# Designing a minibinder against a DUF600 family protein

A phenylalanine on the face of a β-sheet, with tyrosines around it, is the landmark of this site on a DUF600 family protein from *Paenibacillus azoreducens*.

Target sequence: MEKKMNDLYRIIAETIDQMIPVEWAEFYFNGEVENGEGGVFFFFKPINVDDYVYSLDIPNKYNINSNEYNQLENRLFKTTNDLKNIFLENGQEPWFSIHYETYL

Starting minibinder, 73 residues: MMSVYLLPPDLKIYVTGKAEGHDFKLVQVSRDRVMLYDPEKGVAILIEADEVRAAIEEYPDPDDVVEALVAAR

Predicted structure:
């Protein structure tokens, strides 16, 4: 079970990294998923910038192809739903957030 | 380094309010941090959760909560 959860954490981090088109220092990820419905979103801080960028603004802000971005977002959503189901199977709260920092 | 935080539902801050031409949301993103953001206009500001809780205690109207937090920025 712990290995399966760690794999899902890794996939979330890898997917978010692929969704962010610039160097970044950190992100905060929230998964608001229940019964296969809801949404996932994150906020990231570009390196050397004090502002955060909302994940839904990324395609417009950086001129990213919406189809490619949506595919990554769908993977993020599915992975989050899988992770939430593991939390529920273990009697844990379905709410979670992930904070990731890079060291540069 | 990656940290995973489990936020219990009864402690999670989630507020929607209007200020300065924005429809802002306050969402808790970690134990001690809240994001003040406008999902339509691309503004996102990280705020200490204690500051947000103090504003919620002071102002019953969510628009006033958000306006106070924006004004402090």
């Amino acid at each position: 079970m712990e290995k399966k959860m760690n794999d899902l954490y890794r996939i979330i981090a890898e997917t978010i990294d692929q969704m962010i088109p610039v160097e970044w220092a950190e992100f905060y990820f929230n998964g608001e998923v229940e019964n296969g419905e809801g949404g996932v979103f994150f906020f990231f801080k570009p390196i050397n910038v004090d502002d955060y960028v909302y994940s839904l603004d990324i395609p417009n802000k950086y001129n990213i192809n919406s189809n490619e971005y949506n595919q990554l977002e769908n993977r993020l959503f599915k992975t989050t739903n899988d992770l939430k189901n593991i939390f529920l199977e273990n009697g844990q709260e379905p709410w979670f957030s992930i904070h990731y920092e890079t060291y540069l | 380094m990656m940290s995973v935080y489990l936020l219990p539902p009864d402690l999670k801050i989630y507020v929607t309010g209007k200020a300065e031409g924005h429809d802002f949301k306050l969402v808790q993103v970690s134990r001690d941090r809240v994001m003040l953001y406008d999902p339509e206009k691309g503004v996102a500001i990280l705020i200490e959760a204690d500051e947000v809780r103090a504003a919620i205690e002071e102002y019953p109207d969510p628009d006033d909560v958000v306006e106070a937090l924006v004004a402090a920025r």

That phenylalanine is target F43, and its neighbours include F41, Y28, Y52 and Y54. Binder strands 3 to 5 cover this patch, while binder strand 1 pairs with the target strand running from S97 to E101. The structures and binding effects here are a model's educated guesses, and none has been measured.

Changes always refer to the binder. Each trial is compared with the baseline, the best design so far.

## Trial 1: V4I

V4I leaves predicted binding about the same. Valine and isoleucine both suit a strand, and both rest against target Y9 and I98. The extra carbon finds no new partner, and valine stays.

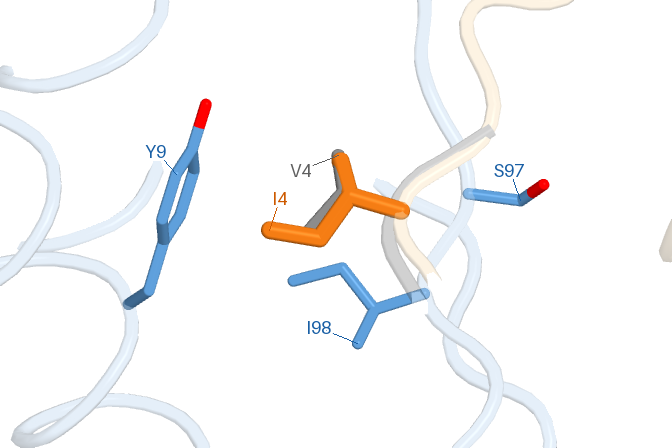
V4I near target Y9, S97 and I98, with the old side chain gray, the new one orange and target residues blue. In every panel, a dashed line is a polar contact in that particular model; some don't hold up in repeat predictions, and the text doesn't count them.

## Trial 2: L46I

L46I is a much poorer predicted binder and is dropped. The strand 5 leucine lies against target Y28 and Y52, whereas the variant cannot be placed reliably. Isoleucine is the same size but branches closer to the backbone, so shape probably matters here.

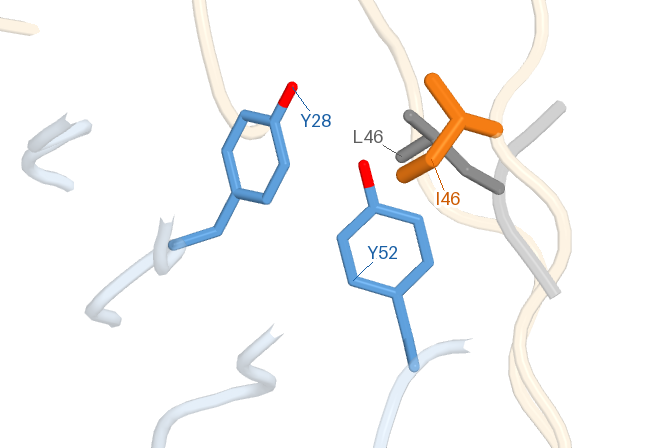
L46I beside target Y28 and Y52.

## Trial 3: Q28S + K41Q + A44E

The calculation strongly disfavors Q28S + K41Q + A44E. In the baseline, binder Q28 has a backbone hydrogen bond to target N30, K41 grazes target D57, and A44 sits against target F43 and Y52. The variant has no dependable binding mode and is discarded. Charge among the rings is a suspect, but this trial cannot separate the changes.

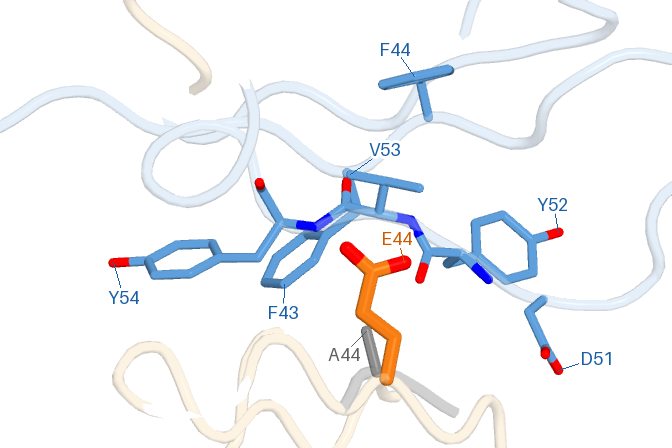
A44E laid onto the baseline pose, near target F43, Y52 and Y54.

## Trial 4: K12I

K12I is computed to be roughly neutral. The loop lysine forms a salt bridge with target E32 and leans on target W95, while isoleucine makes no lasting contact. Those interactions seem dispensable in this design, though lysine is retained.

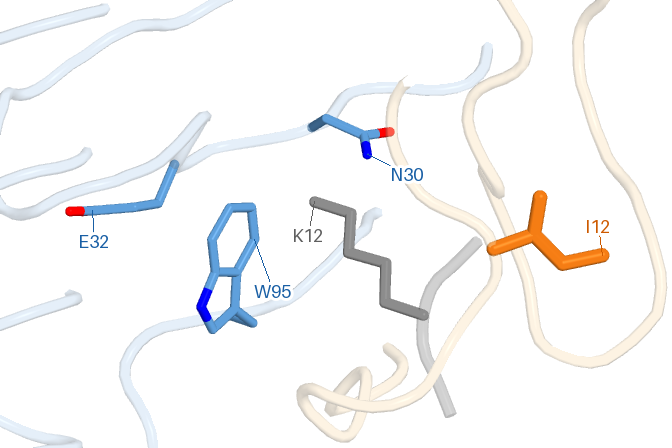
K12I near target N30, E32 and W95.

## Trial 5: S3T

Predicted binding is essentially unchanged by S3T. Either residue pairs with target H99 through the backbone, which needs no particular side chain. Binder V4 gains contact with target F96 to no clear benefit, so serine remains.

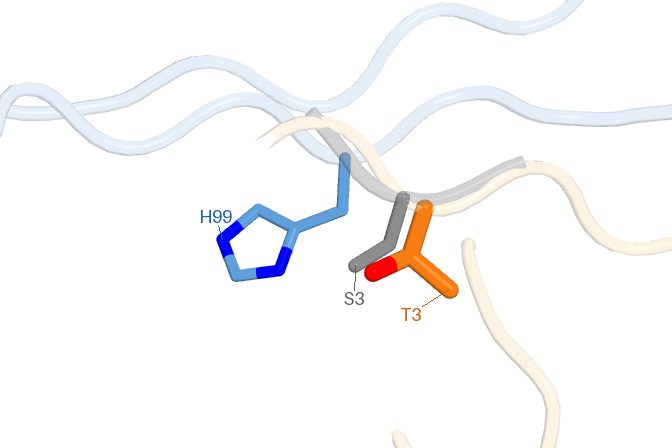
S3T opposite target H99.

## Trial 6: V29I

With V29I, predicted binding is far weaker. The strand 3 valine nestles against target Y28 and F43 and has a backbone hydrogen bond to target S97. With isoleucine the complex becomes uncertain, suggesting little room for another carbon. Valine stays.

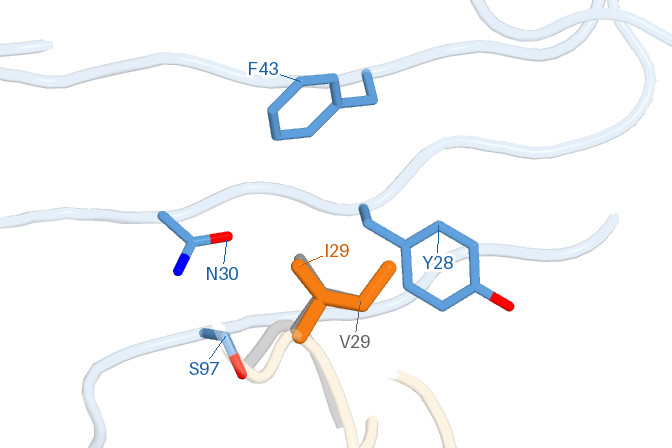
V29I among target Y28, N30, F43 and S97.

## Trial 7: V4A + L6D + Y37H

V4A + L6D + Y37H gives a poorer predicted binder. Binder A4 still touches target Y9 but loses I98. Binder L6 lies against target F87 and F96, whereas aspartate only brushes W95 and F96. Histidine keeps the tyrosine's contacts with target F43 and Y54.

Elsewhere, binder R33 gains target Y28, but binder P9, V27 and P39 lose target W95, F43 and Y54, respectively. Thinner hydrophobic contact is a plausible cause, though no single change can be blamed. None is kept.

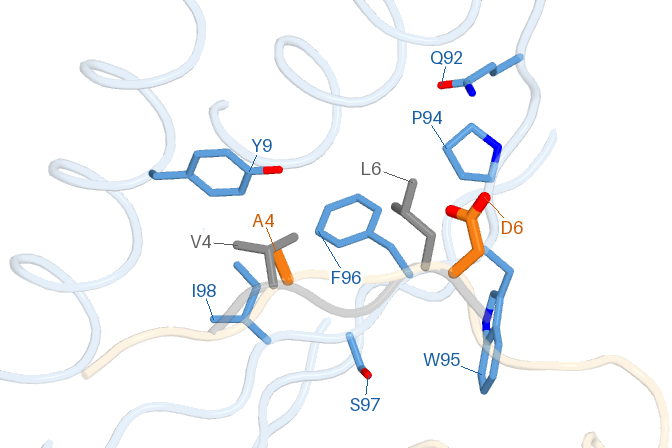
L6D and V4A near target Y9, W95, F96 and I98.

## Trial 8: A44E

On its own, A44E is computed to be highly unfavorable and is rejected. Alanine fits against target F43 and Y52, but glutamate leaves the model without a convincing complex. A long, charged side chain probably lacks both room and water there. This change alone could account for trial 3.

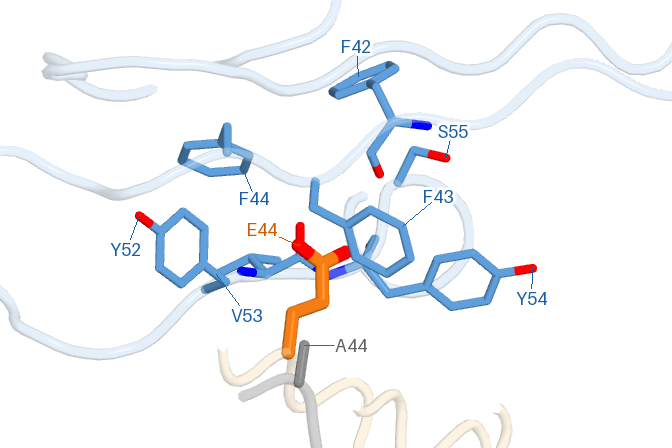
A44E laid onto the baseline pose, near target F43, Y52 and Y54.

## Trial 9: V27R + Q28M + A44R

V27R + Q28M + A44R is heavily disfavored by the calculation. Arginines replace binder V27, which touches target F41 and F43, and A44, which touches target F43 and Y52. Methionine replaces a residue that bonds to target N30 through its backbone. No trustworthy pose emerges. Bulky charges on the aromatic patch may be responsible, but the effects are inseparable, and the set is dropped.

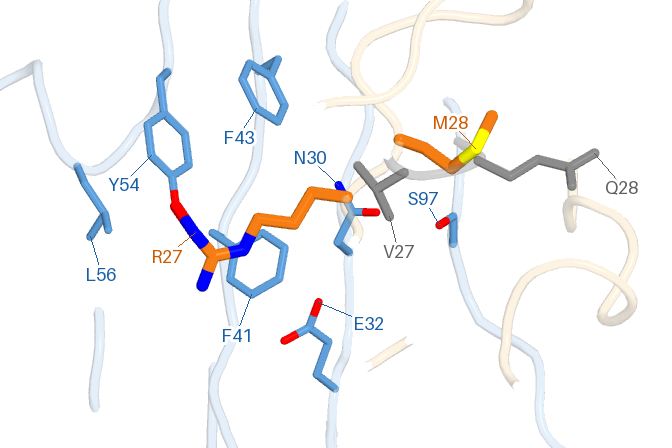
V27R and Q28M near target N30, F41 and F43.

## Trial 10: M2F + V29A + M35Q

Predicted binding is much weaker with M2F + V29A + M35Q, and the baseline stands. Binder M2 lies against target Y9, I98 and Y100, V29 against target Y28 and F43, and M35 against target F43 and Y52. The changes make these side chains stiffer, smaller and more polar, respectively. Any of them could explain why the variant has no reliable placement.

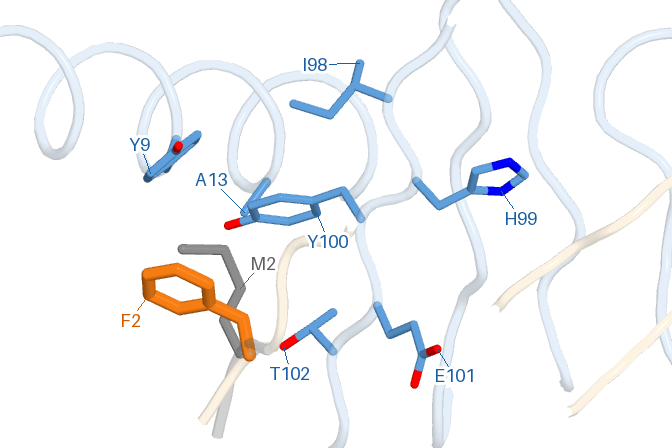
M2F near target Y9, I98 and Y100.

## Trial 11: M1S

M1S is a better predicted binder and becomes the baseline. Both residues make a backbone hydrogen bond with target E101, so the contacts do not explain the gain. A small polar side chain may simply suit the end of the strand.

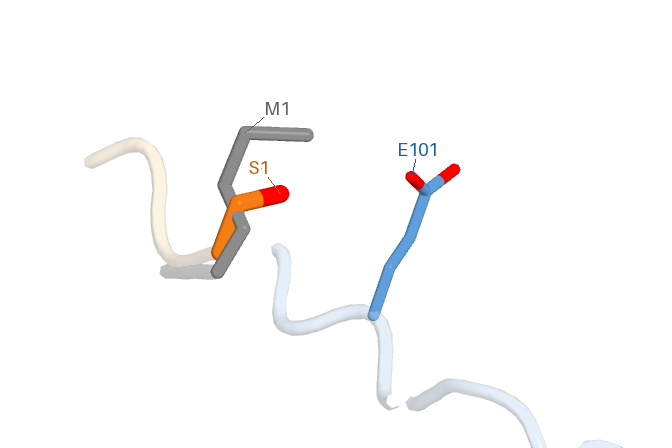
M1S opposite target E101.

## Trial 12: M35W

The calculation strongly disfavors M35W. The flexible strand 4 methionine fits against target F43 and Y52, but with tryptophan the binding mode is unresolved. A large, rigid ring probably cannot adapt to that space, and methionine is kept.

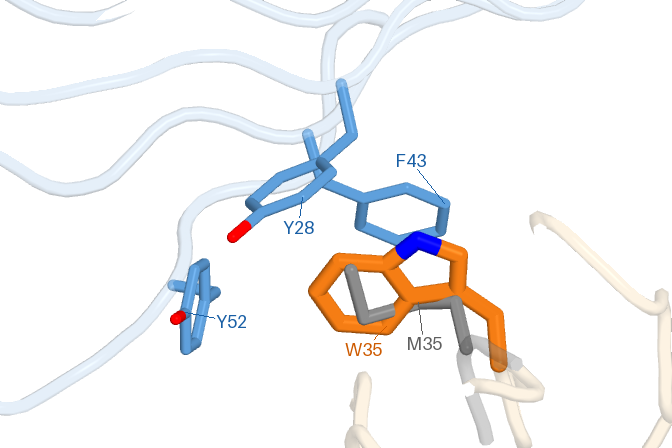
M35W among target Y28, F43 and Y52.

## Trial 13: Y37K

Y37K makes a far poorer predicted binder and is set aside. The strand 4 tyrosine meets target F43 and Y54, while lysine yields no credible complex. Histidine preserved these contacts in trial 7, which hints that a flat ring suits this spot.

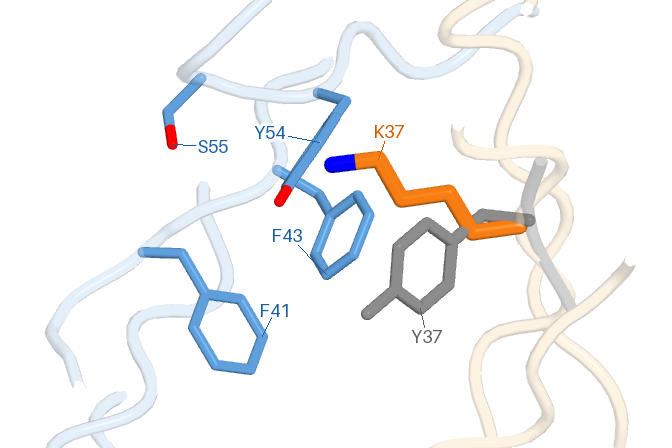
Y37K laid onto the baseline pose, near target F41, F43 and Y54.

## Trial 14: K12L

K12L is computed to be unfavorable, so lysine stays. Leucine keeps contact with target W95 but gives up the salt bridge to target E32. Isoleucine lost both on the earlier baseline at no clear cost, so the missing bridge is not a sufficient explanation.

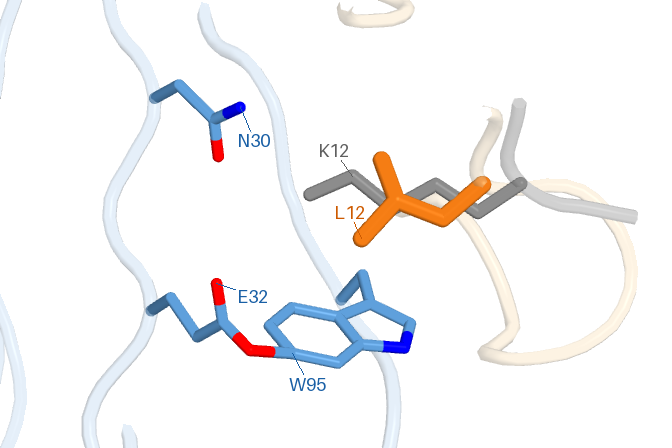
K12L near target N30, E32 and W95.

## Trial 15: Y5E

With Y5E, predicted binding is much stronger, and this design becomes the baseline. The strand 1 backbone hydrogen bond to target S97 persists, and the differences appear elsewhere. Binder L6 gains contact with target F96, M35 reaches target Y28, and Y37 hydrogen bonds to target D57. Meanwhile, binder Q28 loses its bond to target N30, P39 leaves target Y54, and A44 loses side-chain contact with target Y52.

Replacing the ring may let the binder settle differently, but no new glutamate contact explains so large a gain.

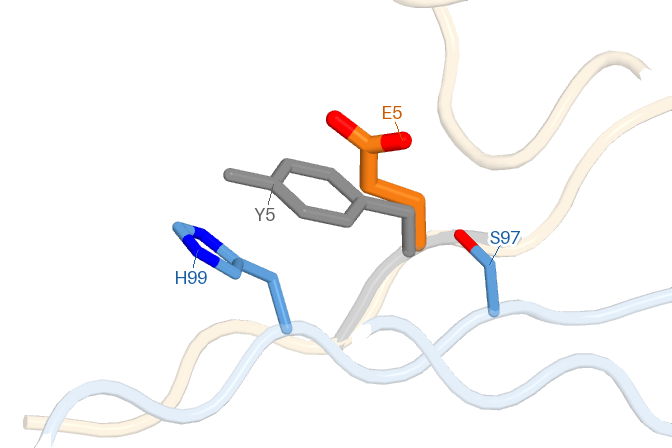
Y5E near target S97 and H99.

## Trial 16: K12R + R31P + G42Q

K12R + R31P + G42Q is favored by the calculation, and all three are carried forward. Arginine keeps the salt bridge to target E32 but not the contact with W95. Loop proline P31 skims target S97, where the old arginine had no steady partner. In strand 5, glycine only grazes target Y52 and D57, whereas glutamine rests against D57 and hydrogen bonds to it.

Binder V4 also gains target F96, and E5 adds backbone bonding to target S97. Binder L6 trades target F87, Q92 and F96 for E93. The glutamine's bond is an appealing explanation, but the credit belongs to the set.

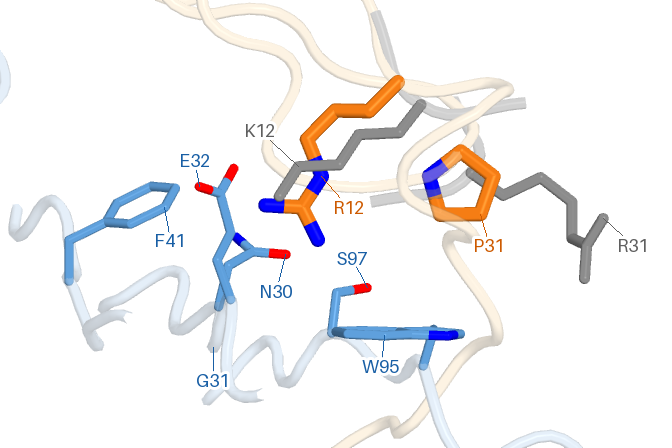
K12R and R31P near target E32, W95 and S97.

## Trial 17: M35T

M35T is computed to be very unfavorable and is not adopted. Methionine now spans target Y28, F43 and Y52, and threonine leaves the pose in doubt. It is probably too short and polar to bridge those rings. Taken with M35W, this suggests a need for both reach and flexibility.

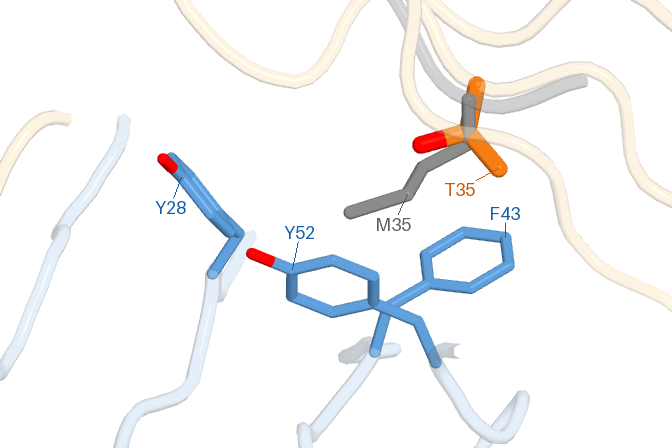
M35T laid onto the baseline pose, among target Y28, F43 and Y52.

## Trial 18: A44S

A44S is about as good a predicted binder as the baseline. Like alanine in this design, serine touches target F43 and Y52 and pairs with the Y52 backbone. Binder R12 also gains closer contact with target E32. Unlike glutamate, a small uncharged polar group seems tolerable here, but alanine stays.

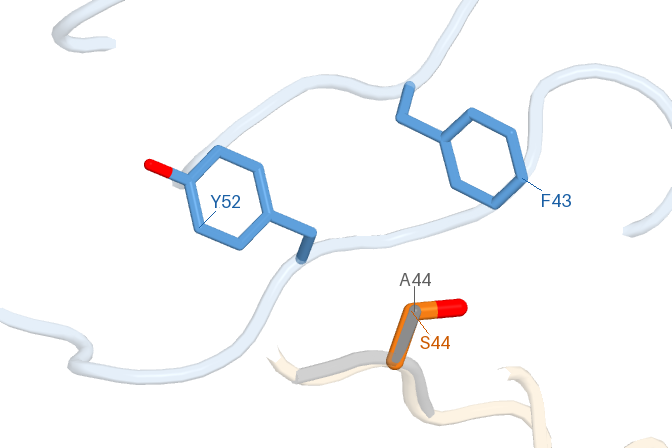
A44S beside target F43 and Y52.

## Trial 19: P8H

The calculation is largely indifferent to P8H. The loop proline makes only glancing contact with target E93 and W95, while histidine leans on W95 and hydrogen bonds to it. The added bond may merely offset lost loop rigidity. Proline is retained.

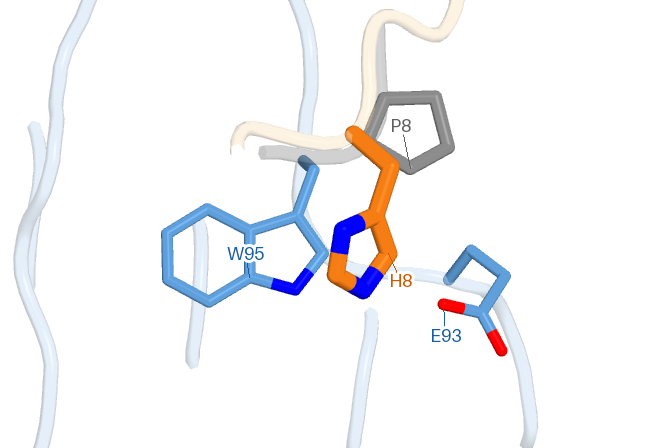
P8H near target E93 and W95.

## What this target wants from a binder

The best design comes from trial 16 and carries M1S + Y5E + K12R + R31P + G42Q. It is a far better predicted binder than the start, and its interface is modelled with confidence.

Final sequence: SMSVELLPPDLRIYVTGKAEGHDFKLVQVSPDRVMLYDPEKQVAILIEADEVRAAIEEYPDPDDVVEALVAAR

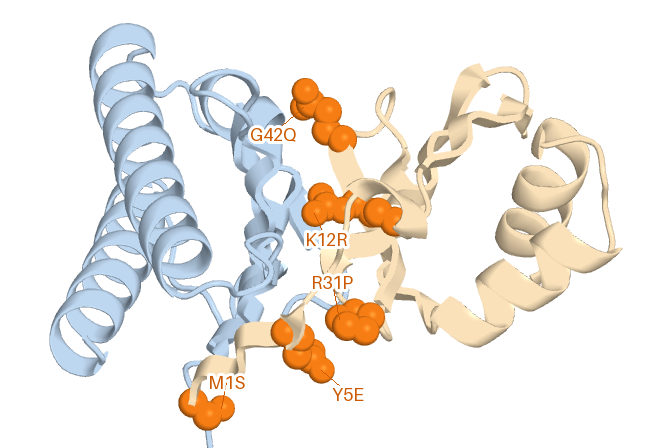
The final complex, with the target pale blue, the binder pale orange and side chains that differ from the start as orange spheres.

On the aromatic patch around target F43, the predictions favor closely fitted, uncharged side chains. That means valine at binder position 29, flexible methionine at 35, tyrosine at 37, small alanine or serine at 44, and leucine at 46. Binder V27 also covers the patch, though it is never changed alone.

Along the target's S97 to E101 strand, the predictions favor keeping the backbone pairing, with serine at binder position 1 and glutamate at 5. Position 3 accepts serine or threonine, and position 4 valine or isoleucine, which joins binder M2 against target Y9. At the rim, binder R12 facing target E32 and Q42 facing target D57 are favored as a set with P31.

The calculation disfavors charge on the aromatic patch (A44E, Y37K), added bulk (V29I, M35W), shortened reach (M35T) and shifted branching (L46I). Even a conservative change there can make predicted binding much weaker.